# Mutating a nanobody against UPF0250 protein DW133_05785

Target, UPF0250 protein DW133_05785 from Sutterellaceae: MTDKQNLIEEQDSLIEFPCDFPIKVMGASVPHFAETIGAAVRELVPDFDPTTITERKSTGNKYTALTVTVRATSRAQLDSIYLMLTSHPLVKIVL

Starting nanobody (VHH): EVQLVESGGGVVQPGGSLRLSCAASGSISSLSGMYWYRQAAGIERELIATILKQGFIAYVDSVKGRFTISRDNSENTMYLQMNSLRAEDTGLYYCAAVLEIGGDFFAYWGQGTLVTVSS

Computed backbone of the complex, before any changes:
Amino acid sequence: MTDKQNLIEEQDSLIEFPCDFPIKVMGASVPHFAETIGAAVRELVPDFDPTTITERKSTGNKYTALTVTVRATSRAQLDSIYLMLTSHPLVKIVL
Amino acid sequence: EVQLVESGGGVVQPGGSLRLSCAASGSISSLSGMYWYRQAAGIERELIATILKQGFIAYVDSVKGRFTISRDNSENTMYLQMNSLRAEDTGLYYCAAVLEIGGDFFAYWGQGTLVTVSS
Repeated sequence: MTDKQNLIEEQDSLIEFPCDFPIKVMGASVPHFAETIGAAVRELVPDFDPTTITERKSTGNKYTALTVTVRATSRAQLDSIYLMLTSHPLVKIVL
Repeated sequence: EVQLVESGGGVVQPGGSLRLSCAASGSISSLSGMYWYRQAAGIERELIATILKQGFIAYVDSVKGRFTISRDNSENTMYLQMNSLRAEDTGLYYCAAVLEIGGDFFAYWGQGTLVTVSS
């Protein structure tokens, strides 16, 4: 009974490293949002290229969504990036 | 619209355990991510655990090894199992969820459940 449920829940946890992992970051539409987030990511990932960040504004909302793709080399590295982003003052949501 | 209701908070001794629940008014299988936050008195709300639709799970260092986040899609409920509780874990615990539709993001918050760790 529990084995089948565990297998289903573990399917999405099979991330193979290294990988290019797209992190979605949503925050208030302020000047230099992408530049600020890119600099913060670069502090954790020194070879990150901030010009690869893509940006879009939400229709009808005042939020800006970024896609920040990082070359993650381990689960621990990816976790650290995610936690920094979710605690960042300009960031409301990380996916 | 998704409504989130937390439960399971209470008073517990140091070293004890609690299991928090976050019940959703709709299916959680379509939510892009779900989160636990906590807020101690006089401090800004802080993220402590994340579970994303694709199965990514992350914790802040202060709770790693002690707290476990999980989801049960059939009951539309997210859980936070809290073990080895400490006084510094005292606070108001909120669940949050995000739904992505057509490039838009919608965030939902519960009202919180109080956890007090004291002897």

The site spans a helix and neighbouring strands of the target. Binder L47, L52, F56 and I57, from the framework and the CDR2 loop, meet target helix residues R75, D79, Y82 and T86. Binder S32 and Y35 in CDR1, with V98, E100 and F105 in CDR3, meet the target's strands around K24, M26 and I93 to L95. Numbering is sequential along each chain and follows no antibody scheme.

All structures and outcomes here are computed predictions, with nothing measured in a laboratory. Each mutant is made from the running best, initially the starting nanobody, and only an improvement is carried forward.

## 1. F105N

Binder F105 rests against target K24, M26, A65 and L95. With F105N in place, the target is predicted to be engaged worse than by the running best. No reliable pose emerges, but the small, neutral amide probably gives up the ring's packing with little in return.

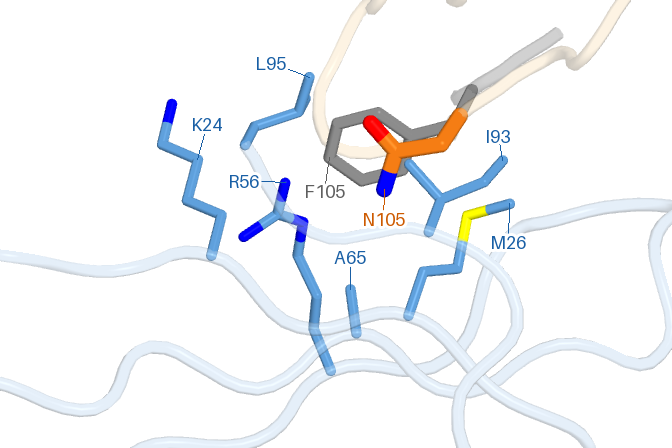
F105N laid onto the earlier pose, with the old side chain gray, the new one orange and target residues, including K24, M26 and L95, blue. Dashes in these pictures mark polar contacts in a single prediction; the text counts only contacts that most of the models share.

## 2. S32L

Binder S32 lies against L95, the target's last residue. The computed call for S32L is that binding is down. The mutant cannot be placed with confidence; leucine may need more room than this spot offers.

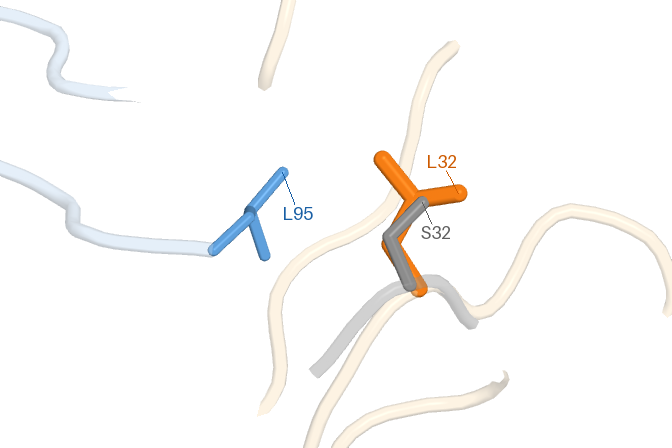
S32L beside target L95.

## 3. S32F

This mutation puts an aromatic ring where binder S32 meets target L95. The takeaway for S32F is that predicted binding deteriorates. Its contacts are uncertain, though two losses with bulky, nonpolar replacements suggest a preference for something small or polar.

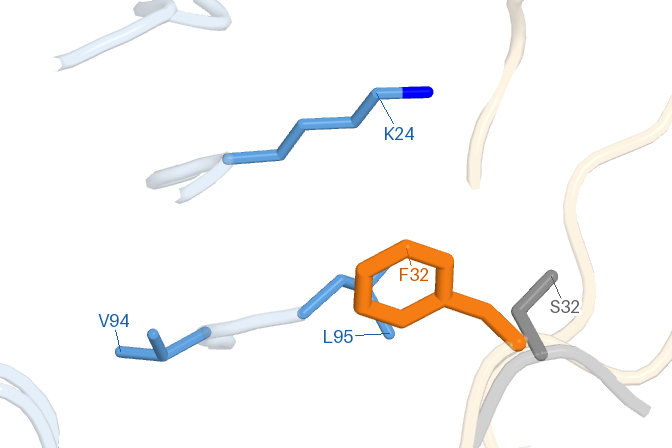
S32F laid onto the earlier pose, near target K24, V94 and L95.

## 4. D104L

Binder D104, in CDR3, only grazes target loop residues S58 and T59. Checked in silico, D104L looks like a downgrade. There is no dependable structure to inspect, but leucine offers no hydrogen-bonding partner for the loop's hydroxyls, which may matter.

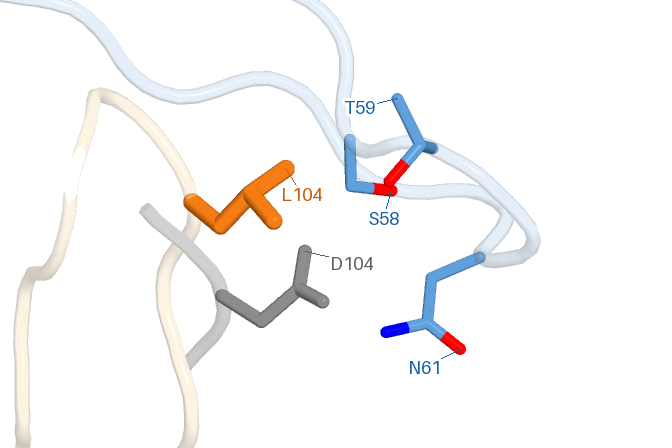
D104L near target S58, T59 and N61.

## 5. F105L

Leucine replaces the binder ring that contacts target K24, M26, A65 and L95. Following F105L, modelled binding is essentially unaltered, so F105 stays. In a shifted pose, leucine keeps target K24, M26 and A65 but loses L95, while its backbone hydrogen-bonds to target S58. The gain and loss may roughly cancel.

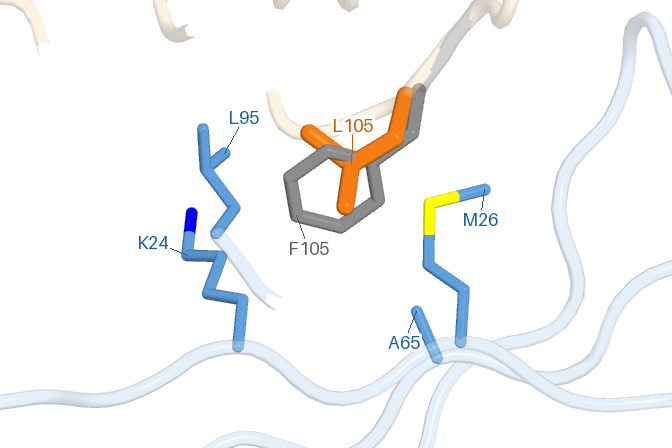
F105L with the old binder laid onto the new pose, near target K24, M26, A65 and L95.

## 6. L52F

Binder L52 touches both Y82 on the target's helix and L95 on its strand. One would expect L52F to bind more weakly than the running best. The pose is unresolved; a larger, rigid ring may fit poorly between these neighbours.

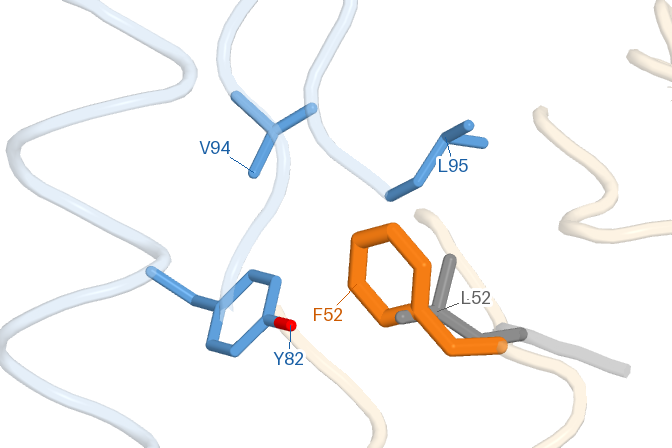
L52F near target Y82, V94 and L95.

## 7. F105I

Binder F105, lying against target K24, M26, A65 and L95, now becomes a β-branched residue. With F105I in place, predicted engagement about matches the running best, which is retained.

The pose shifts, and isoleucine packs only against target M26. Elsewhere, binder Q54 gains a hydrogen bond to target Y82, and binder L47 leaves target T86. The ring thus appears dispensable when other contacts compensate.

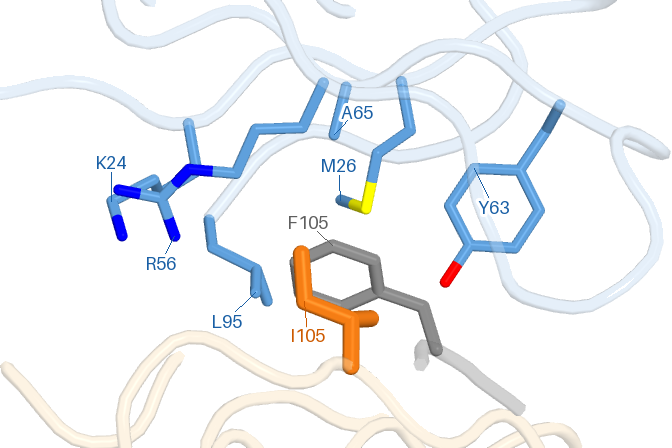
F105I near target K24, M26, A65 and L95.

## 8. A58E

Binder A58, in CDR2, makes only glancing contact with target L83. The call for A58E is that predicted binding is down. No trustworthy pose shows why, but a longer, charged side chain may suit this nonpolar neighbour poorly.

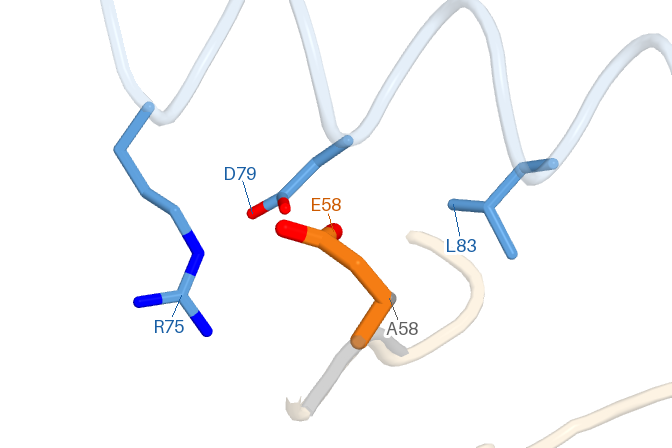
A58E laid onto the earlier pose, near target R75, D79 and L83.

## 9. F56E

Binder F56 leans on the target's helix at D79 and Y82. The takeaway for F56E is that modelled binding deteriorates. The new arrangement is uncertain. Glutamate plausibly sacrifices aromatic packing while bringing a like charge close to target D79.

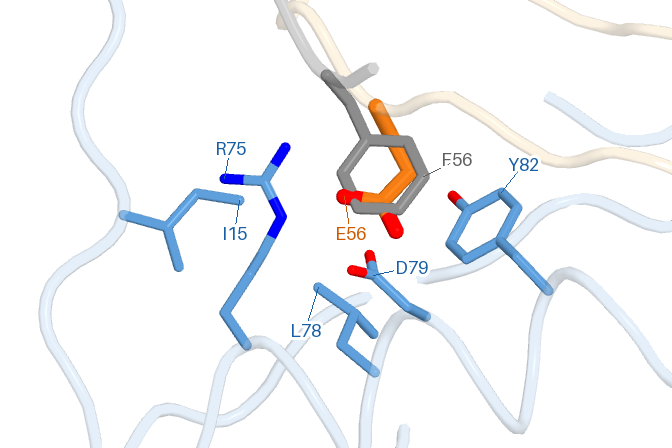
F56E near target R75, L78, D79 and Y82.

## 10. D104Q

Binder D104, at the fringe of target S58 and T59, becomes a longer, neutral amide. In silico, D104Q looks like a downgrade. It yields no convincing pose, but polarity alone seems insufficient here; aspartate's charge or length may count.

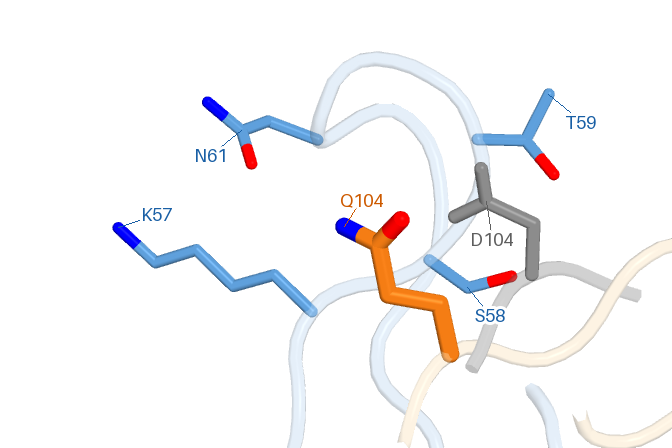
D104Q near target K57, S58, T59 and N61.

## 11. Q54N

Binder Q54, in CDR2, brushes target F21 and Y82. Following Q54N, predicted binding is about the same, and Q54 stays. The shorter amide just reaches target I15 and F21, so neither side chain appears to contribute much in these poses.

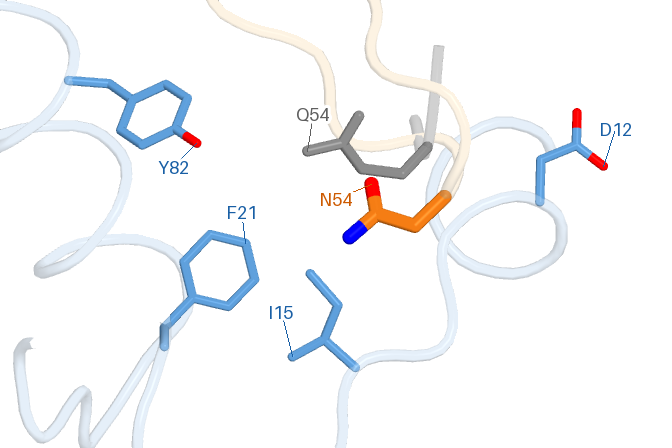
Q54N near target D12, I15, F21 and Y82.

## 12. F56Y

This mutation adds a hydroxyl to the binder ring that rests on target D79 and Y82. One would expect F56Y to bind far more tightly, and it becomes the running best.

The pose shifts. Y56 hydrogen-bonds to target D79 and nestles among target I15, F21, R75, L78 and Y82, while binder E100 gains packing against target K24. Tyrosine probably suits this spot because its ring covers nonpolar surface while its hydroxyl can donate a hydrogen bond to a carboxylate.

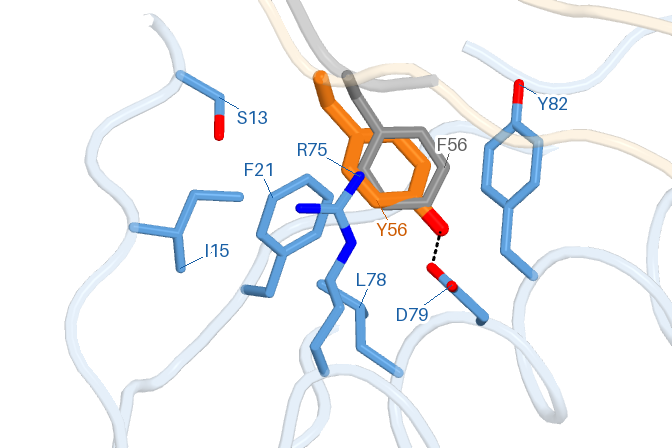
F56Y among target I15, F21, R75, L78, D79 and Y82.

## 13. Y56L

Leucine replaces binder Y56, which bonds to target D79 and packs into the surrounding patch. With Y56L in place, the target is predicted to be engaged far worse than by the running best. No pose is well supported. Leucine has neither ring nor hydroxyl, so hydrophobicity alone appears inadequate.

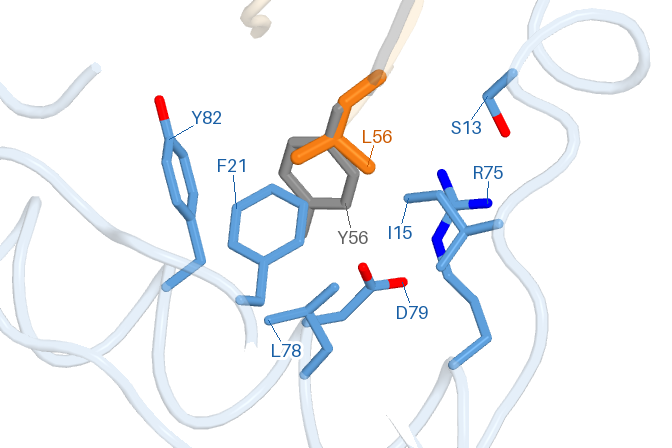
Y56L laid onto the earlier pose, near target F21, L78, D79 and Y82.

## 14. T50Y

In the running best, binder T50 of CDR2 packs against target Y82 and hydrogen-bonds to it. The computed call for T50Y is that binding is sharply down.

Tyrosine touches target Y82 and T86 but loses the hydrogen bond. Binder A58 also loses its packing against target Y82, although binder D104 gains some against target T59. The bulky ring probably disturbs a close fit along the helix.

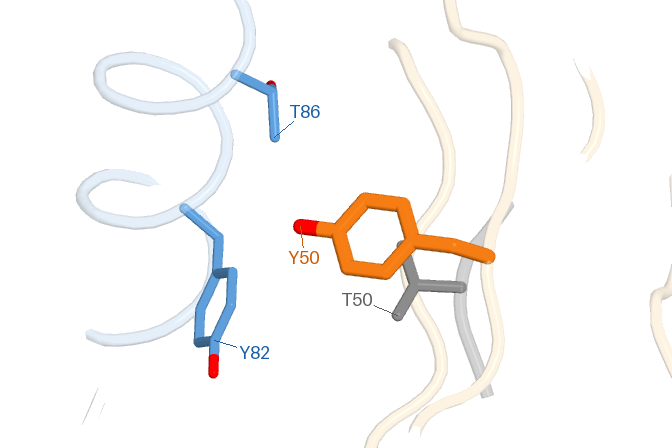
T50Y beside target Y82 and T86.

## 15. Y35A

Binder Y35 lies against target V94 and hydrogen-bonds to its backbone. The takeaway for Y35A is that predicted binding deteriorates.

Alanine scarcely reaches target L95, and the pose shifts. Binder S32 loses target L95, and binder E100 loses its packing and salt bridge with target K24. New contacts from binder V98 to target M26 and binder A107 to target Y63 apparently cannot compensate. Y35 likely holds the binder in register with the strand.

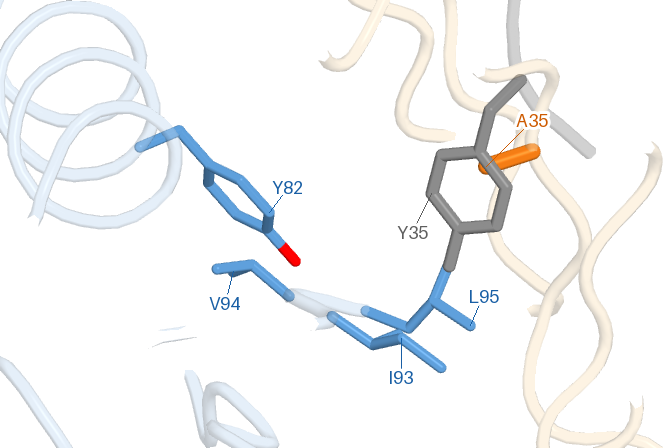
Y35A near target Y82, I93, V94 and L95.

## 16. D104A

In the running best, binder D104 hydrogen-bonds to target T59. Checked in silico, D104A looks like a major downgrade.

Alanine loses that bond and merely skims target R56. As the pose shifts, binder T50 and A58 lose their packing against target Y82, while binder Q54 gains target F21. Aspartate may therefore act as a tether that steadies distant parts of the interface.

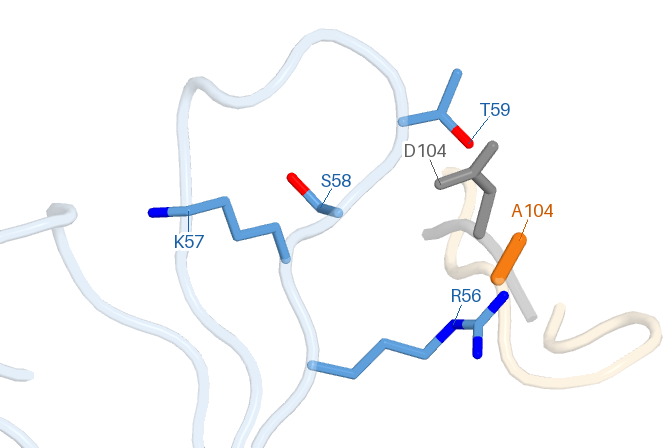
D104A near target R56, K57, S58 and T59.

## 17. F105D

Binder F105 still contacts target K24, M26, A65 and L95. Following F105D, predicted binding is enhanced, making F56Y/F105D the running best.

Aspartate forms a salt bridge with target K24, packs against M26 and bonds through its backbone to target Y63. Binder E100 gives up its packing and salt bridge with K24, while binder D104 gains packing against target S58. Since the similarly sized asparagine fared worse, charge is the likely advantage, although that mutant lacked F56Y.

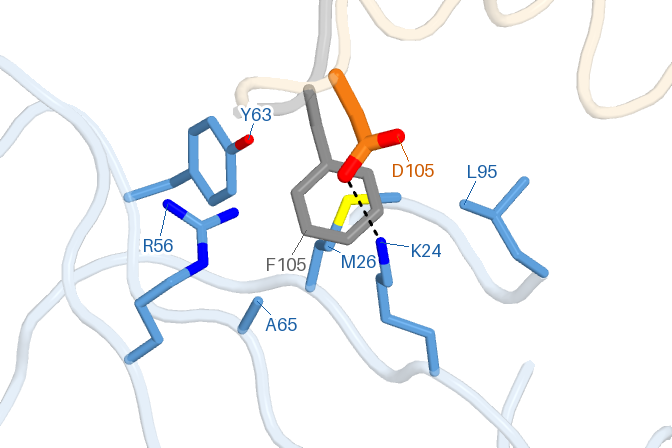
F105D near target K24, M26, Y63 and L95.

## 18. A107K

Binder A107, in CDR3, is only just in reach of target I93. One would expect A107K to bind more tightly than the running best, and it is carried forward.

Lysine packs against target I93 and hydrogen-bonds to the backbone of target K92; binder L52 also gains packing against target Y82. The long side chain probably spans a gap that alanine leaves open, offering a nonpolar stem and a hydrogen-bond donor at its tip.

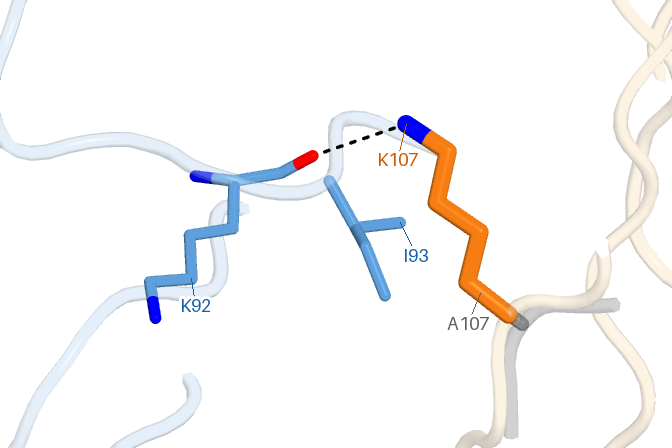
A107K beside target K92 and I93.

## What this target wants from a binder

The overall best, F56Y/F105D/A107K, has a confidently modelled interface and is predicted to bind far better than the start.

Final sequence: EVQLVESGGGVVQPGGSLRLSCAASGSISSLSGMYWYRQAAGIERELIATILKQGYIAYVDSVKGRFTISRDNSENTMYLQMNSLRAEDTGLYYCAAVLEIGGDDFKYWGQGTLVTVSS

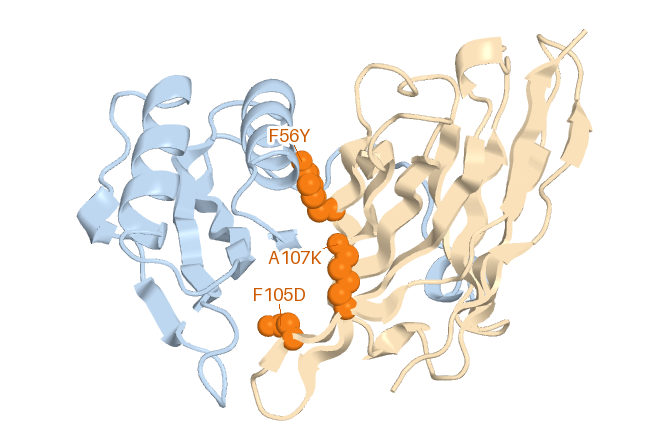
The final complex, with the target pale blue, the binder pale orange and the side chains from F56Y/F105D/A107K as orange spheres.

Along the target's helix, the predictions favor tyrosine at binder position 56, combining aromatic packing with a hydrogen bond to target D79. They also favor keeping binder T50, L52 and A58 around target Y82.

Along the strands and loop, they favor well-placed polar groups: binder Y35 and K107 bonding to the target backbone at V94 and K92, binder D104 holding target T59, and binder D105 pairing with target K24. Leucine and isoleucine at binder position 105 are tolerated without gain, as is asparagine at 54.

The predictions argue against added bulk at binder positions 32, 50 and 52, glutamate at 56 or 58, leucine at 56, alanine at 35, asparagine at 105, and every tested replacement of D104.